Tuning a nanobody against a bacterial YbgC/FadM family acyl-CoA thioesterase

The surface this nanobody covered on the bacterial YbgC/FadM family acyl-CoA thioesterase took in a short helix near the C-terminus, the tail after it, the end of another helix, a nearby loop and the N-terminus. All structures and outcomes here were computed, so no statement about binding rests on an experiment.

Target sequence: MENRLAVKVYYEDTDALGVVYYANYLKYFERSRTELIAGMGKTVREWNEDGYNFVVVKMTIKFHQPGKLGDECEVRTKIVPGSDYKLKMHQRLYRGEQLLTEADVHIACLDEDLTIRELPEMLVVWDDD

Starting nanobody: QVQLQESGGGTVQPGGSLKLSCSAAPEIAPYITFVGWFRQAPGQEREFVAGIDFKDDTTYYADSVKGRFTISRDNAMNAVYLQMNSVKAEDTAVYYCAALVRRLVGGRRVRNRYWGQGTQVTVSS

Co-folded model of the target and the binder:
Amino acid sequence: MENRLAVKVYYEDTDALGVVYYANYLKYFERSRTELIAGMGKTVREWNEDGYNFVVVKMTIKFHQPGKLGDECEVRTKIVPGSDYKLKMHQRLYRGEQLLTEADVHIACLDEDLTIRELPEMLVVWDDD
Amino acid sequence: QVQLQESGGGTVQPGGSLKLSCSAAPEIAPYITFVGWFRQAPGQEREFVAGIDFKDDTTYYADSVKGRFTISRDNAMNAVYLQMNSVKAEDTAVYYCAALVRRLVGGRRVRNRYWGQGTQVTVSS
């Protein structure tokens, strides 16, 4: 299961060196996660309305090459094996075939009282037994 | 031994209909909590098509199939169906069913996922 999201680097995304300010990669990755979940038949908003609230609990990010003003990039996001309580995703940002940034993201699910709950069944990716 | 088996694949004309079946072995059927249909065309990633939650029969559909495909189940037959209507060329793929199974083993909750072997659907004029 993979989402591909086109992203253009705007002036607002760049720092004084003319490259994407590192924190803005997290925003590109978030948009792709939102779209990935929506592509599985239920939007983040619909999950929230049903008492499933998603929070990032860990992110490991590696910067390979900088994104530059005017670059046309693609975020690729896929679910990787996790657990009943932890949704794991691998995310990569490309300019053409060049890998710019990648991240491993761990996501927990909370109920309406902000207590950890099991992930929705349809979001879990597991090994065969 | 085969734990899930798809059937009903074949060739269908654009605009036509086809019904896929996913049958579960008796060993896992009582413990199924979710069944999904997925598809994979050559050179593409496997993608979600439709799913059904066994707790409350809530159904889920990818945007690309909403209004055209219907997922349903028959508890007596231990089967889940995908009714494909108004099929398009882009629906051509190998279709897989997958089942999420949950059971207690030694007092612990164990989760397993089973995949079928796949059934080919070809939409051609």

Numbering runs sequentially along each chain, with no antibody scheme. Every swap was made in the nanobody, on the best design so far, which I call the parent sequence.

With T33R in CDR1, binding was predicted to be much poorer. The threonine had hydrogen-bonded to target E121. Arginine might seem a natural partner for glutamate, but the mutant could not be placed reliably on the target, perhaps because the long side chain lacked room. T33 stayed.

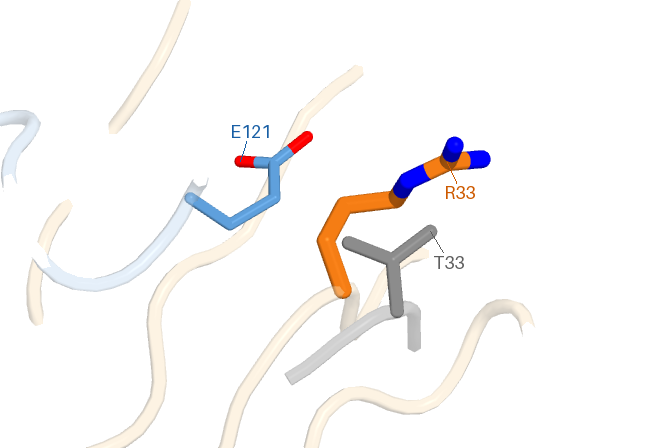
T33R beside target E121, with the old side chain gray, the new one orange and target residues blue. Only one of the repeated predictions is pictured each time, with dashes for its possible hydrogen bonds; the text goes by what most predictions agree on, which may be fewer bonds.

Recognition of the target was expected to deteriorate with D53N in CDR2, so it was dropped. The aspartate had only grazed target E121, and asparagine made no lasting contact. Packing on target W126 shifted from nanobody L100 and R111 to F38 and F48, but the contacts did not clearly explain the decline.

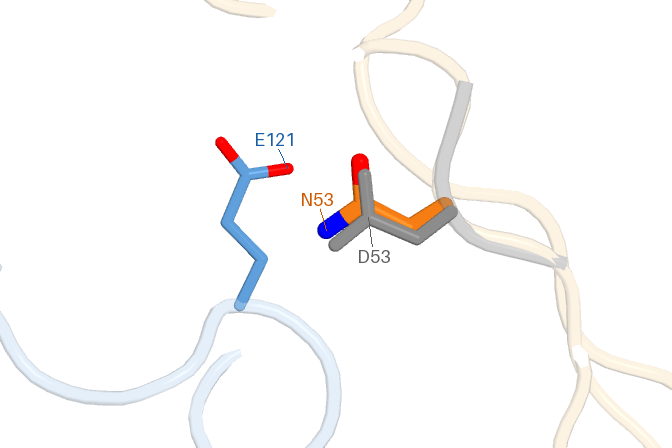
D53N near target E121.

According to the structural model, F34V in CDR1 increased binding. Valine kept the phenylalanine's contacts with target E121 and M122 and added target W126, which nanobody F38 and A98 now met too. The smaller side chain probably let that tryptophan settle against the nanobody. This mutant became the parent sequence.

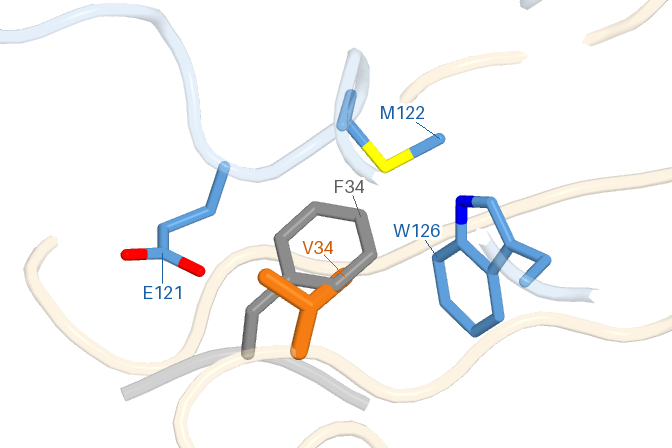
F34V with target E121, M122 and W126.

When Y60E and A98L were combined, binding was predicted to be far poorer, and no dependable complex emerged. In CDR2, Y60 had rested on target G41, K42, W47 and M122, while A98 in CDR3 had touched target W126. Either charge on a largely nonpolar patch or crowding by leucine could have been responsible. Neither swap was kept.

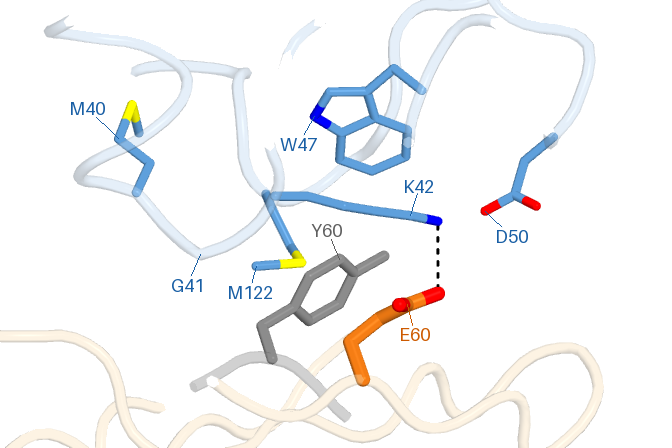
Y60E among target M40, G41, K42, W47, D50 and M122.

With R109Q and R113N in CDR3, recognition was predicted to improve. Position 109 gave up salt bridges to target D84 and E118, leaving a light touch on D84. R113 had lain against target V125 and W126 and hydrogen-bonded to the D127 backbone, whereas asparagine bonded to the V125 backbone. A short polar group may have suited the tail, though the contacts left the gain largely unexplained. Both swaps entered the parent sequence.

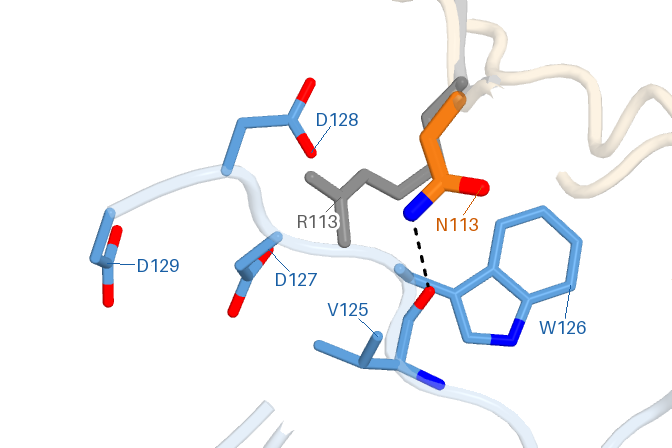
R113N along the target tail from V125 to D129.

In the model, Y60D with N113I sharply decreased binding, and the pair was discarded. No trustworthy placement was found. Aspartate removed the ring that had covered the patch around target W47, and isoleucine had no side-chain group able to bond to the target V125 backbone. Either loss could have mattered.

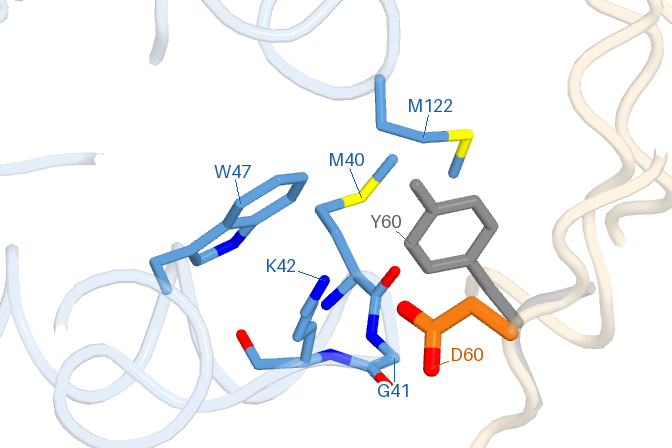
Y60D laid onto the parent's pose, near target M40, G41, K42, W47 and M122.

With Y60Q, R102E and R111N together, binding was expected to be much poorer. In the parent sequence, both CDR3 arginines had formed salt bridges with target D84 and E121, and R102 also reached target E118. The mutant had no convincing pose, plausibly because it put an acid against acids while also losing the tyrosine's packing. It was set aside.

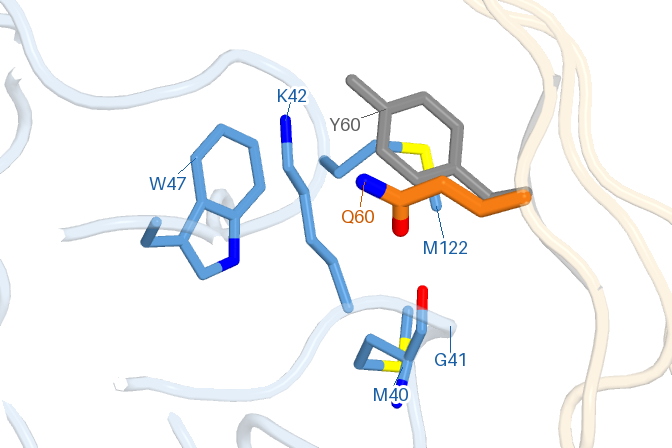
Y60Q overlaid on the parent's pose, with target M40, G41, K42, W47 and M122.

With V34Y, R108P and Q109R, recognition was predicted to deteriorate severely, so none was carried forward. V34 had fitted against target E121 and W126, R108 had no stable partner, and Q109 only brushed target D84. The mutant's placement was uncertain, leaving bulk at 34 or a proline-constrained CDR3 as possible causes.

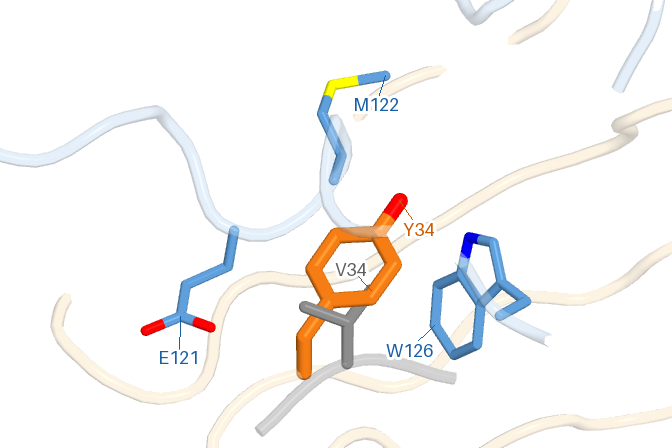
V34Y near target E121, M122 and W126.

Modelling indicated that G36N, R102G and R111E greatly decreased binding, with no reliable arrangement on the target. G36 in CDR1 had sat just within reach of target W126, where a side chain might intrude. The other swaps removed the arginines paired with target D84 and E121 and added a probably repulsive charge. The parent sequence stood.

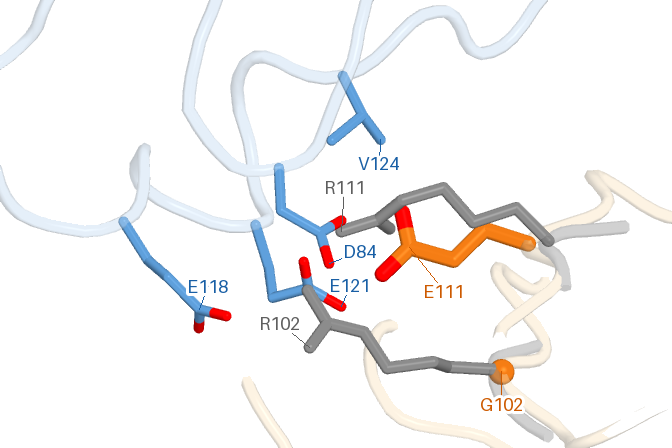
R111E and R102G laid onto the parent's pose, facing target D84, E118, E121 and V124.

With L100Y in CDR3, predicted binding was far poorer. Leucine had nestled against target V124 and W126, while tyrosine lay against target E121 and V125 instead. Salt bridges from nanobody R46 to target D127 and from nanobody R111 to target E121 also disappeared. The rigid ring seemed to disturb the fit of the tail, and it was not kept.

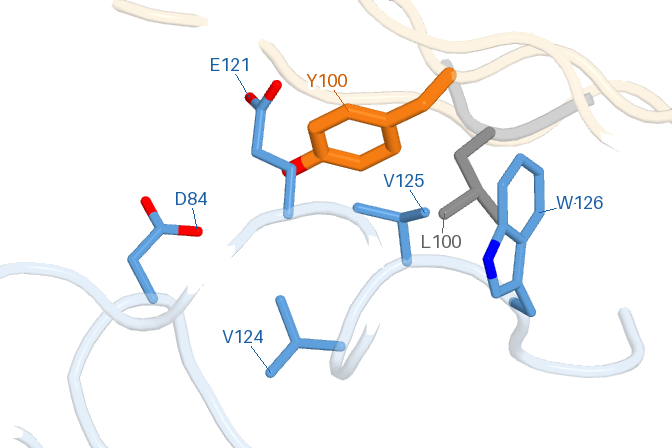
L100Y with target D84, E121, V124, V125 and W126.

Given V34W, G36V and R111K, recognition was expected to worsen drastically, and the mutant was dropped. It had no credible pose. The first two swaps added bulk beside target W126, which may have crowded it out. Lysine kept the charge that R111 had offered target D84 and E121, but its own effect could not be separated.

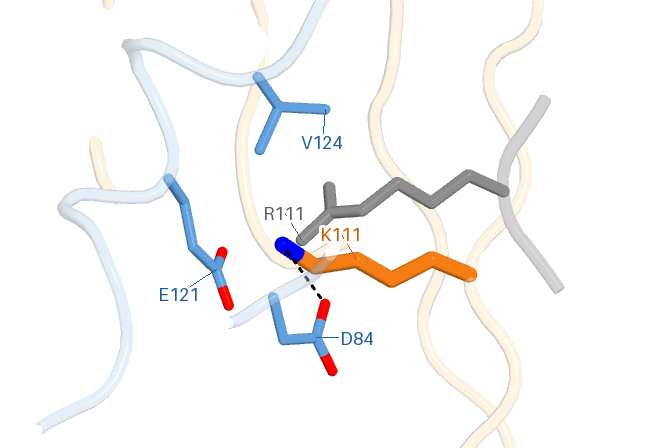
R111K near target D84, E121 and V124.

According to the model, V34T, D53T and Y60G decreased binding. T34 still met target W126 and hydrogen-bonded to target E121, while position 53 remained marginal. G60 only skimmed the tyrosine's old patch and lost target W47. New contacts, including a salt bridge from nanobody K66 to target E46, apparently did not make up for the missing packing. The parent sequence was unchanged.

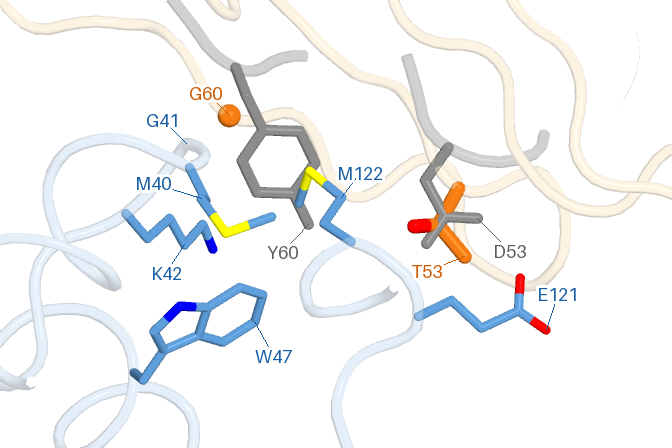
Y60G and D53T with target M40, G41, K42, W47, E121 and M122.

When R102S and N113Y were paired, binding was predicted to be much poorer. Serine gave up the salt bridges to target D84, E118 and E121. Tyrosine replaced the hydrogen bond to the target V125 backbone with glancing contact at V125 and D127. Both polar anchors were gone, which probably explained the drop, and neither swap was retained.

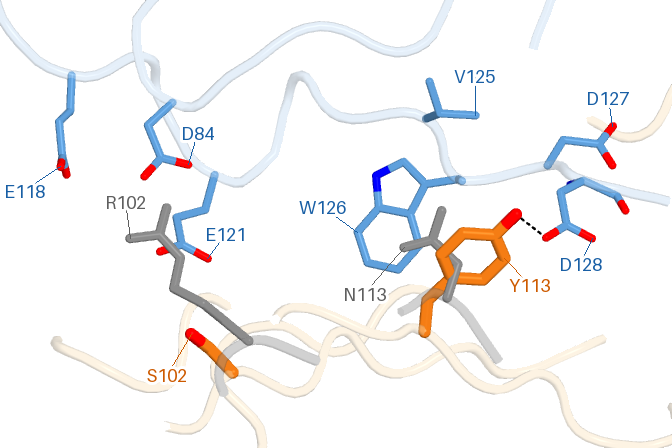
N113Y and R102S with target D84, E118, E121 and the tail from V125 to D128.

With V34Y alone, recognition was expected to deteriorate steeply. The ring met target M122 and W126 but no longer rested on E121. In the nanobody framework, F38, R46 and F48 lost their respective contacts with target M40, D127 and M122. As phenylalanine had also trailed valine, a ring here seemed too large, and V34 stayed.

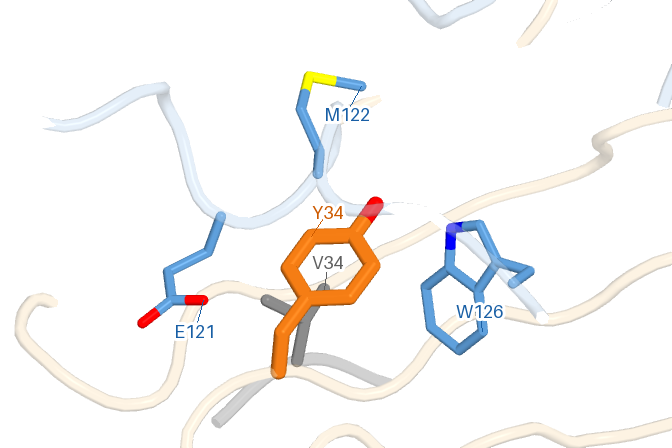
V34Y as a single swap, beside target E121, M122 and W126.

In the structural model, A98V, L100R and R102K together increased binding. V98 still lay against target W126. R100 preserved leucine's packing on target V124 and W126 while adding a salt bridge to E121 and hydrogen bonds to the backbone of E121, V124 and V125. K102 kept target D84 and E121 but lost E118. Arginine's flexible stem and charged tip plausibly suited this mixed surface, although no swap was tested alone. All three joined the parent sequence.

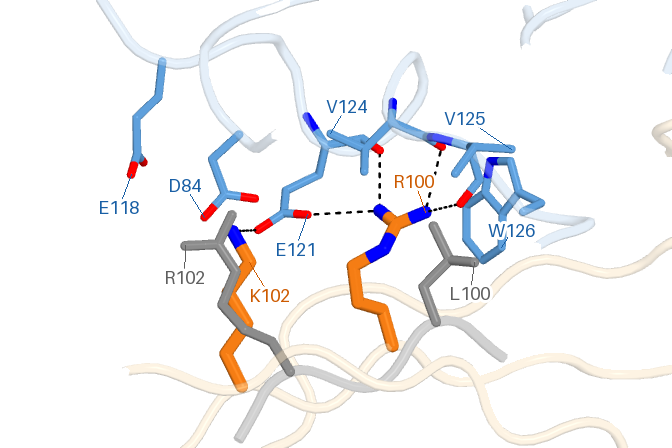
L100R and R102K with target D84, E118, E121, V124, V125 and W126.

With T33A, predicted binding was comparable. Alanine lost the hydrogen bond to target E121, and nanobody K102 lost its salt bridge to target D84. Set beside T33R, this suggested that small size mattered more here than the hydroxyl. The parent sequence kept threonine.

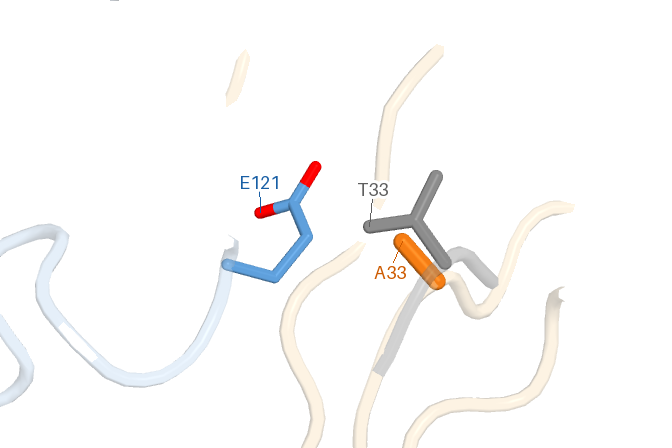
T33A beside target E121.

The best design carried F34V, A98V, L100R, R102K, R109Q and R113N. It was predicted to bind far better than the starting nanobody, with a confidently modelled interface.

Final nanobody: QVQLQESGGGTVQPGGSLKLSCSAAPEIAPYITVVGWFRQAPGQEREFVAGIDFKDDTTYYADSVKGRFTISRDNAMNAVYLQMNSVKAEDTAVYYCVARVKRLVGGRQVRNNYWGQGTQVTVSS

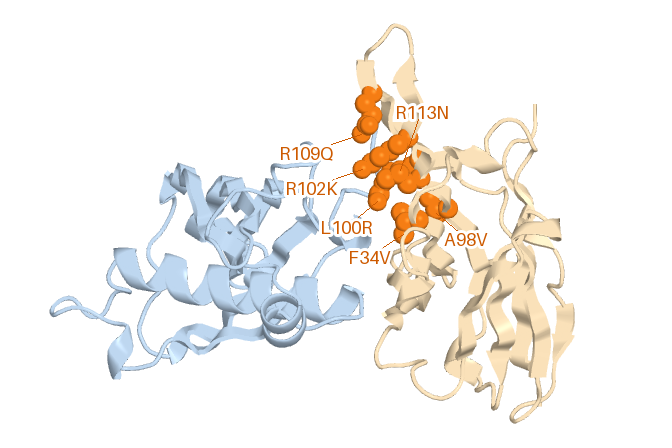
The whole final complex, with the target pale blue, the nanobody pale orange and the side chains that differ from the start as orange spheres.

For this target, the predictions favored a snug seat for W126, made from nanobody V34, V98, the stem of R100 and framework F38 and W115. They favored tyrosine at 60 over target G41, K42, W47 and M122, and positive side chains at 100, 102 and 111 facing the acidic patch at target D84 and E121. Neutral amides at 109 and 113 did better as a pair than arginines, and aspartate was preferred to asparagine at 53.

The predictions argued against arginine at 33, aromatic rings at 34 and tyrosine at 100. Mutants that replaced Y60, added a side chain at 36 or removed the positive charge at 102 or 111 also fared poorly, though those swaps always came with others.